Scientist: A tryptophan sits on a strand of our target, a bacterial glyoxalase/fosfomycin resistance/dioxygenase domain-containing protein.

The target is: MPAVPPSSSSRAPEVENLDDVLDALRAEGCAVDDRIESSEYGRLGWVTDPEGNRLELWEPPPQPKHAEIDR

The starting minibinder is: GYLILRVQIILRLKSGRTYLLVIRTPGKDEEAVRRRMRRILRMLRRIGPDAVPPAPPFPVPPEDEEENRRLVERAKKEGPPIRIQIIPLPPQ

Computed backbone of the complex, before any changes:
Amino acid sequence: MPAVPPSSSSRAPEVENLDDVLDALRAEGCAVDDRIESSEYGRLGWVTDPEGNRLELWEPPPQPKHAEIDR
Amino acid sequence: GYLILRVQIILRLKSGRTYLLVIRTPGKDEEAVRRRMRRILRMLRRIGPDAVPPAPPFPVPPEDEEENRRLVERAKKEGPPIRIQIIPLPPQ
Repeated sequence: MPAVPPSSSSRAPEVENLDDVLDALRAEGCAVDDRIESSEYGRLGWVTDPEGNRLELWEPPPQPKHAEIDR
Repeated sequence: GYLILRVQIILRLKSGRTYLLVIRTPGKDEEAVRRRMRRILRMLRRIGPDAVPPAPPFPVPPEDEEENRRLVERAKKEGPPIRIQIIPLPPQ
């Protein structure tokens, strides 16, 4: 049975996409950097894979004018 | 000059949420860039074993010339970065 945390983590309409992927990588044992950098170009996170490669994960800002993904 | 290899892959997390990942890595040597890409894909399949290369029906942000230029400039200073752009997809 899948365990859901007992917290009141609501079904908020906005999802932190970068955090979601970083959490998955952390669960697989990758070294996820605690820092997340935010700017007008979006959000950046870093992870080191088990071979020592540093990966830069980029969540762009949600601003495509006619490209809506909720459909 | 520098070569930028770009690969797109659909990643489905165990939460059910789906993402389009656009992986970019610059380099001077085509074989080294291909080898690096294979290692990245192997790692990504661990968190989403159903990951497949897509031909998505959804709009994907176009490759940004400025972003490519920034990656090349960083590669000259810090070694080749591996950047993974994360784009959420609707549930399938």

How do they meet?

Colleague: The binder's fifth strand pairs with the strand carrying that tryptophan, target W58, while its second strand and first helix lie against a target helix. All structures and outcomes here are computed, not measured.

Scientist: In the first trial, do the binder changes I40T, R74K and Q85P weaken binding?

Colleague: Yes, predicted binding is weaker, with no reliable pose. Binder I40 originally grazes target L55, R74 forms a salt bridge with target E56, and Q85 rests on target W58 and P60. Proline may distort the pairing strand, but its effect isn't isolated.

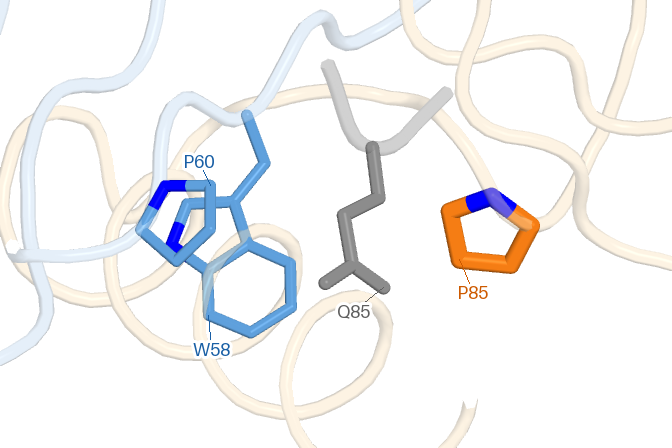
Q85P overlaid on the earlier pose near target W58 and P60, with the old side chain gray, the new one orange and target residues blue. Dashes in these pictures mark polar contacts in a single prediction; the text counts only contacts that most of the models share.

Scientist: Rate R17Y with Q85Y, again on the starting design.

Colleague: Very harmful, by prediction, and the binder has no dependable placement. Tyrosine cannot reproduce binder R17's salt bridge to target D20, and a ring at 85 might crowd target W58 and P60. Either could be responsible.

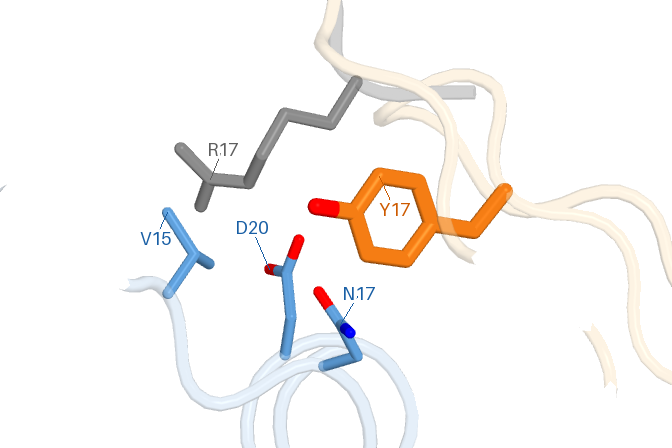
R17Y overlaid on the earlier pose, with target V15, N17 and D20.

Scientist: What's the outcome of I84Y with Q85I?

Colleague: A large predicted reduction, again without a trustworthy pose. In the starting design, binder I84 lies against target L55 and makes backbone hydrogen bonds to target E56 and W58. Tyrosine may be too bulky there, though its neighbour changes too.

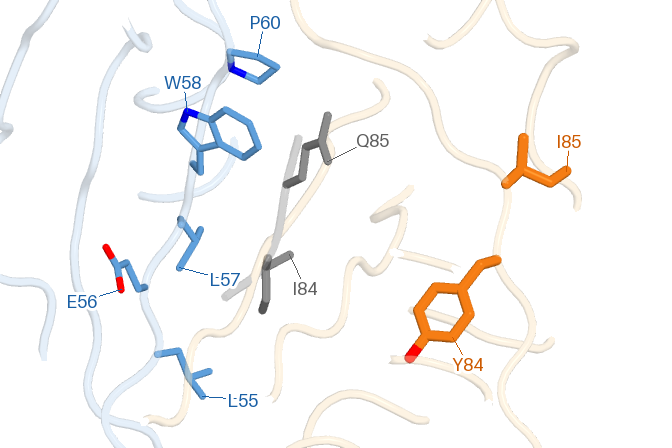
I84Y and Q85I overlaid on the earlier pose, with target L55, E56, L57, W58 and P60.

Scientist: Do P49L and P81I make it a weaker binder?

Colleague: No, far stronger in the prediction, and this becomes the running best. Neither proline has a steady target contact. Binder L49, in the third strand, still has none, while I81, just before the pairing strand, brushes target E56. Binder I40 settles against target L55, and M43 leaves target D49. Removing prolines may let the backbone pair more regularly, but neither change can be credited alone.

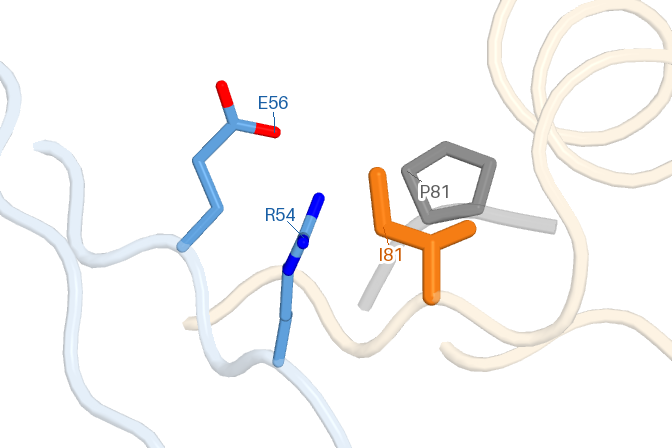
P81I with target R54 and E56.

Scientist: On that new design, rate I84L with Q85P.

Colleague: Strongly harmful, the prediction says, and the pose becomes uncertain. Both sit where the binder's backbone bonds to target E56 and W58. Leucine favors strands less than isoleucine, and proline restricts the backbone, so disturbed pairing is plausible.

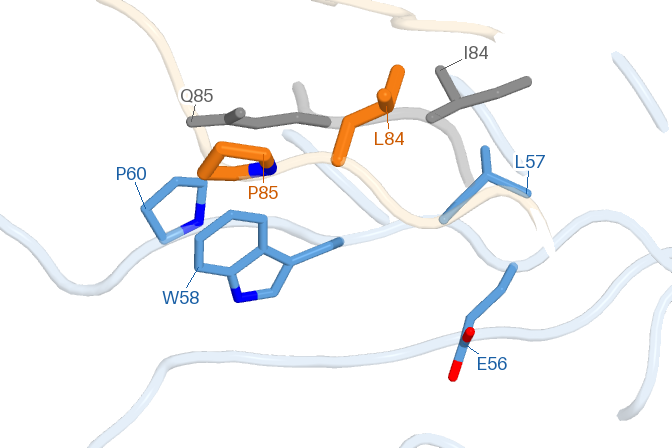
I84L and Q85P overlaid on the earlier pose, with target E56, L57, W58 and P60.

Scientist: What comes of A32I and P54L?

Colleague: A predicted improvement, so both join the running best. Binder position 32 is in the first helix and 54 is in a loop, and neither steadily touches the target before or after. Binder I84 regains contact with target L55, but the contacts don't really explain the gain.

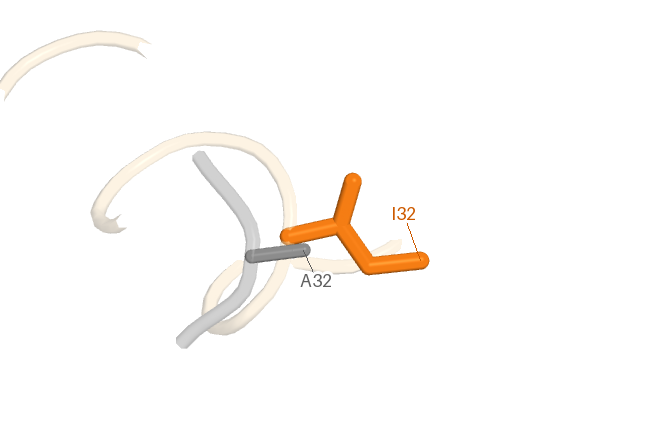
A32I, with no target residue close enough to draw.

Scientist: Might L13Y, R39P and G79A weaken it?

Colleague: Yes, it is modelled as weaker. Tyrosine at 13, in the first strand, touches target D20 as leucine does, and loop position 79 stays clear. Proline at 39, in the first helix, gives up arginine's salt bridge to target E51. Binder M43 gains target C30, while I84 loses target L55. The cause remains open.

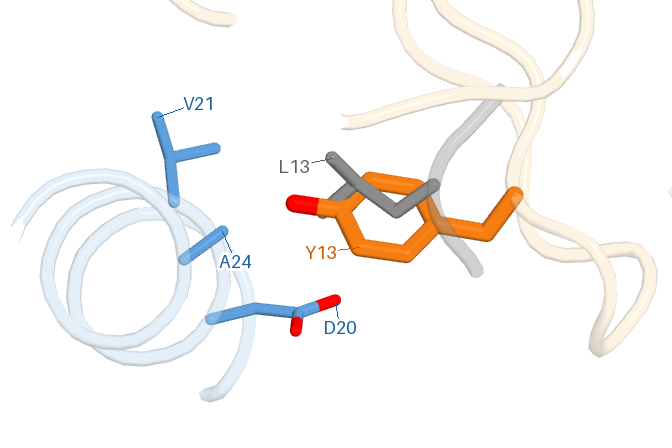
L13Y with target D20, V21 and A24.

Scientist: How would you rate I40N, R74K and I86L?

Colleague: Harmful, most likely, going by the prediction. Binder position 40 still only grazes target L55, lysine keeps the bridge to target E56, and I81 gains target R54. Binder I86 fits against target L18, V21 and L57, whereas leucine misses L57. That could matter, as could putting polar asparagine near a hydrophobic residue.

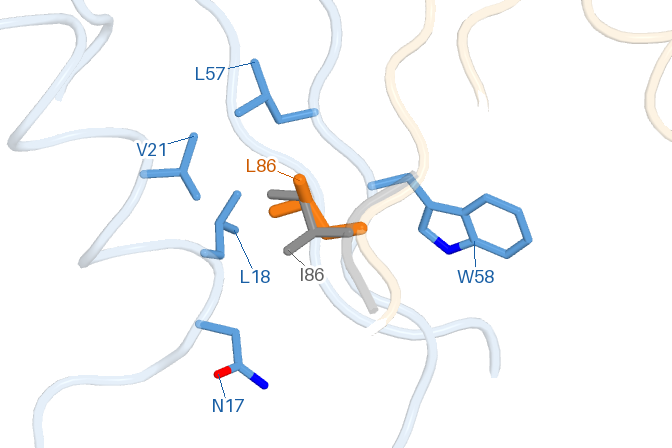
I86L with target N17, L18, V21, L57 and W58.

Scientist: What's the outcome of V52E with R74K?

Colleague: No meaningful predicted shift, so neither is kept. Binder position 52, in the third strand, stays off the target, and lysine in the second helix preserves the charge pairing with target E56. Binder S15 gains a hydrogen bond to target D20 and M43 reaches target C30, while I84 loses target L55.

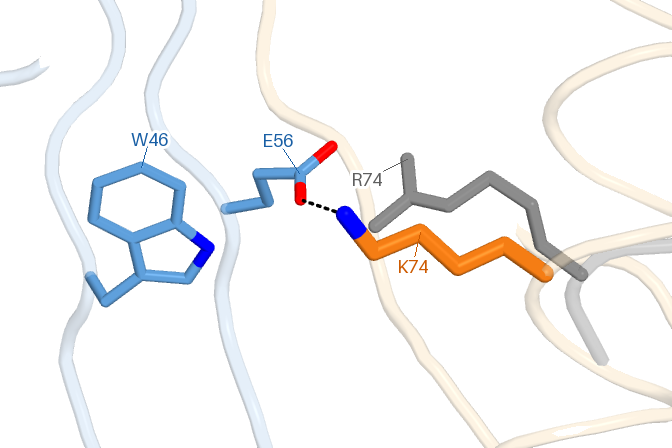
R74K with target W46 and E56.

Scientist: Is binding weaker with R17K, R39K and I86L?

Colleague: Yes, weaker as computed. The lysines keep the salt bridges to target D20 and E51, but binder Y19 stops packing against target D20, and leucine at 86 again misses target L57. Both declines involving I86L suggest its shape suits that patch poorly, though it never appears alone.

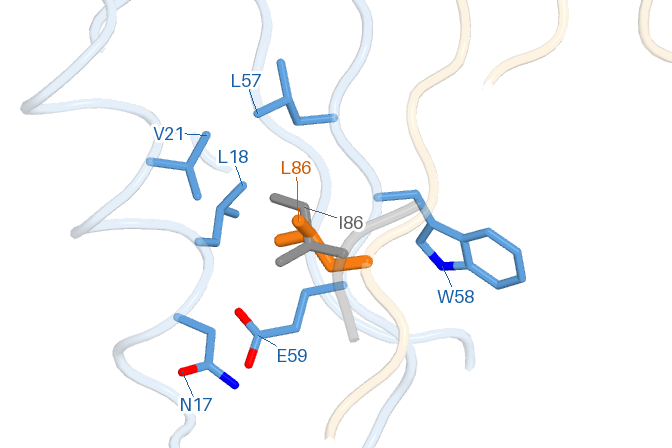
I86L with target N17, L18, V21, L57, W58 and E59.

Scientist: Rate I47D, R74G and P80I.

Colleague: Severely harmful, according to the prediction. Binder I47, in the first helix, lies against target E28. Aspartate hardly reaches it and probably suffers from the like charge. Glycine removes the bridge to target E56 and may loosen the second helix. Binder I80 only skims target E56, and L49 gains target A24.

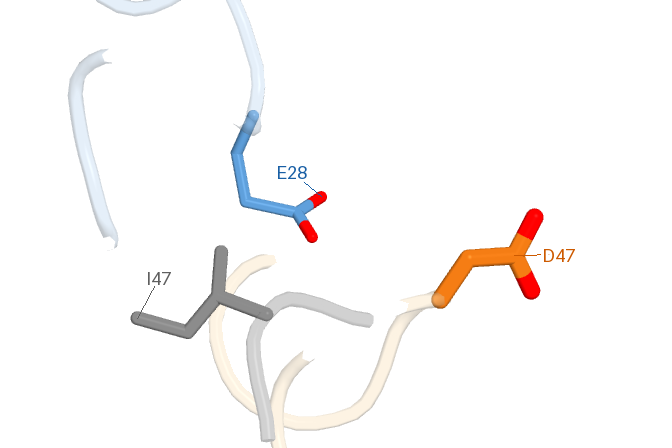
I47D with target E28, the old binder overlaid on the new pose.

Scientist: What results from V52E, P62A and R74K?

Colleague: No real predicted difference, and the running best stands. Binder positions 52 and 62 remain away from the target, and lysine again bridges to target E56. Adding the loop change P62A seems to do little.

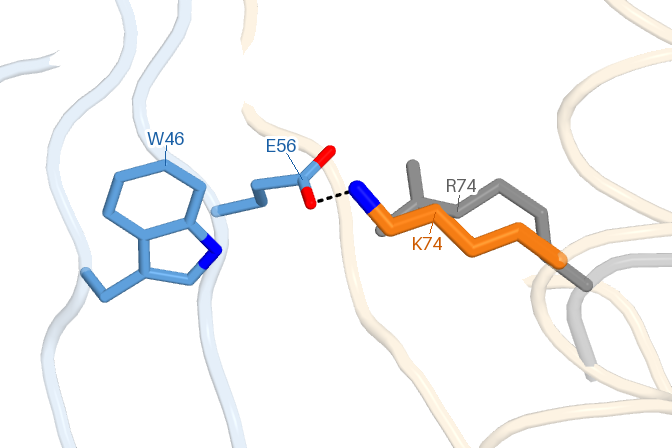
R74K with target W46 and E56.

Scientist: Do V52E and E65D weaken the binder?

Colleague: Not weaker, just equivalent in the prediction, so they aren't carried forward. Neither position steadily meets the target, and the loop residue at 65 stays acidic. Binder E78 gains a hydrogen bond involving the backbone with target R54, without evident benefit.

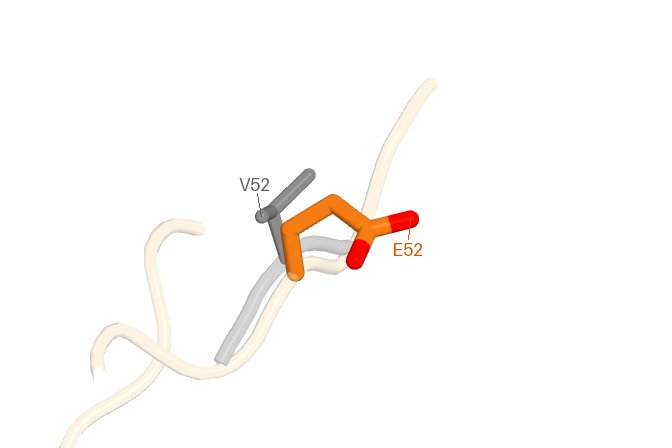
V52E, with no target residue close enough to draw.

Scientist: Rate I47M with R83F.

Colleague: Predicted to be very harmful. The binder shifts, and methionine at 47 leaves target E28 for target C30, V47, D49 and L55. Phenylalanine at 83 still touches target W58 but lacks arginine's bridge to target E56. Binder residues 13 to 15 now meet target E28, while Y19 loses target N17 and D20, and R39 loses its bridge to target E51. The new contacts apparently don't compensate.

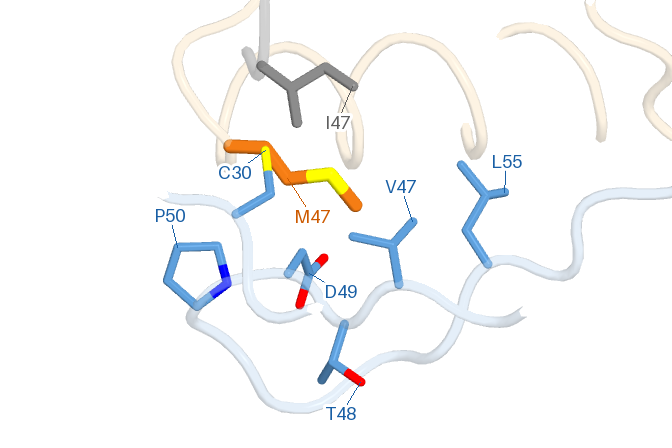
I47M with target C30, V47, T48, D49, P50 and L55, the old binder overlaid on the new pose.

Scientist: What's the outcome of R39P, E67Q and I86V?

Colleague: No appreciable predicted shift, so nothing is kept. Proline again forfeits the bridge to target E51, and glutamine at 67, in the second helix, draws back from target W58. Valine at 86 keeps the backbone bond to target W58 but loses the hydrophobic packing. So lost packing alone can't readily explain the leucine results. Strand-favoring beta branching, shared by valine and isoleucine, may matter more.

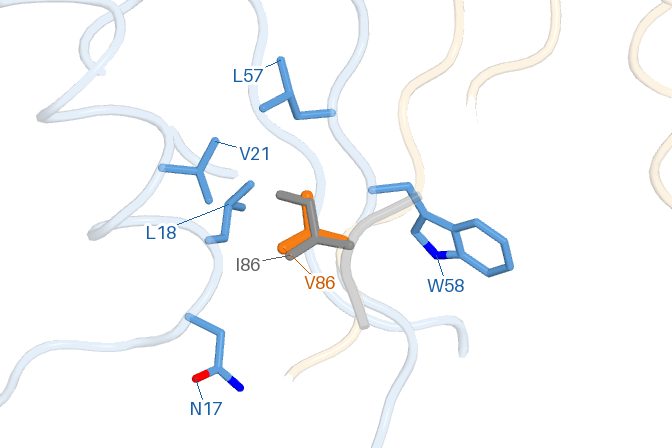
I86V with target N17, L18, V21, L57 and W58.

Scientist: Would T25E, P53L and R74T make it weaker?

Colleague: Stronger, in fact, by prediction, making this the running best. Binder positions 25 and 53, both in strands, have no steady target contact either way. Threonine drops the bridge to target E56, so that bridge from 74 is dispensable here. Binder S15 bonds to target D20, R36 meets target N53 and M43 reaches target C30, while I84 loses target L55. An indirect effect on the fold is possible, but no change is isolated.

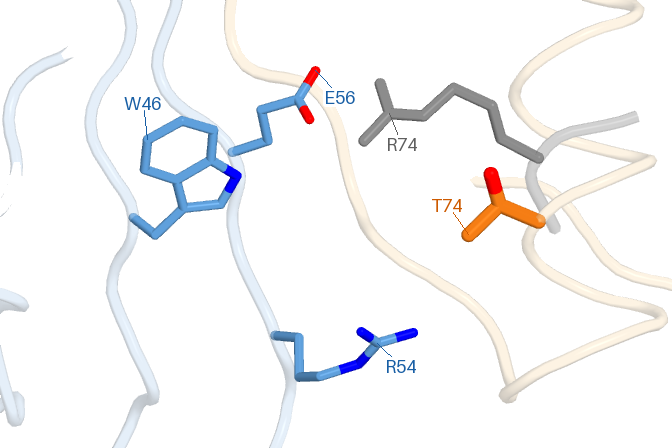
R74T with target W46, R54 and E56.

Scientist: Which design is best overall?

Colleague: That one, predicted to bind far better than the start, with a confidently modelled interface. It carries T25E, A32I, P49L, P53L, P54L, R74T and P81I.

Its sequence is: GYLILRVQIILRLKSGRTYLLVIREPGKDEEIVRRRMRRILRMLRRIGLDAVLLAPPFPVPPEDEEENRRLVETAKKEGPIIRIQIIPLPPQ

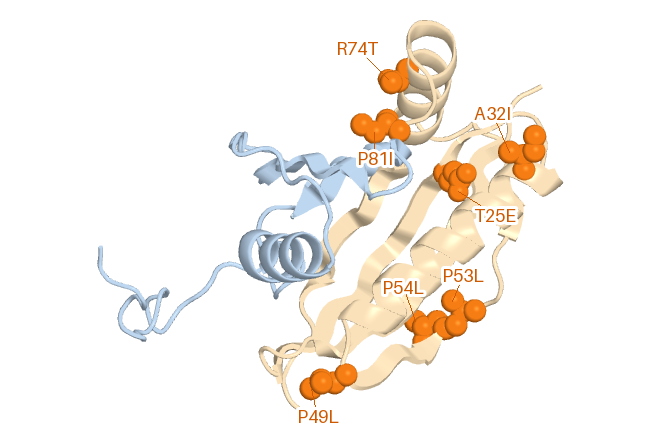
The final complex, with the target pale blue, the binder pale orange and side chains that differ from the start as orange spheres.

Scientist: So what does this target want?

Colleague: The predictions favor backbone pairing from binder I82, I84 and I86 along target R54, E56 and W58, with Q85 resting on target W58 and P60. Beta-branched side chains seem to suit that strand. Hydrophobic binder L13, M43, I47 and I86 cover the patch around target L18, V21, A24, L25 and L57, while Y19 packs on target V21 and hydrogen bonds to target D20.

The acidic rim is met by positive side chains: binder R70 and R83 at target E56, R46 at target E28, and R39 at target E51, although the bridges from 39 and 74 can each be lost without a net predicted cost. Binder E78 complements target R54.

Every improvement includes replacing a proline that had no steady target contact with leucine or isoleucine. The predictions disfavor proline or bulky rings at binder positions 84 and 85 as tried here, leucine at 86, aspartate or methionine at 47, and losing the charge at 17 or 83. All of these come in combinations, so each individual lesson is an inference.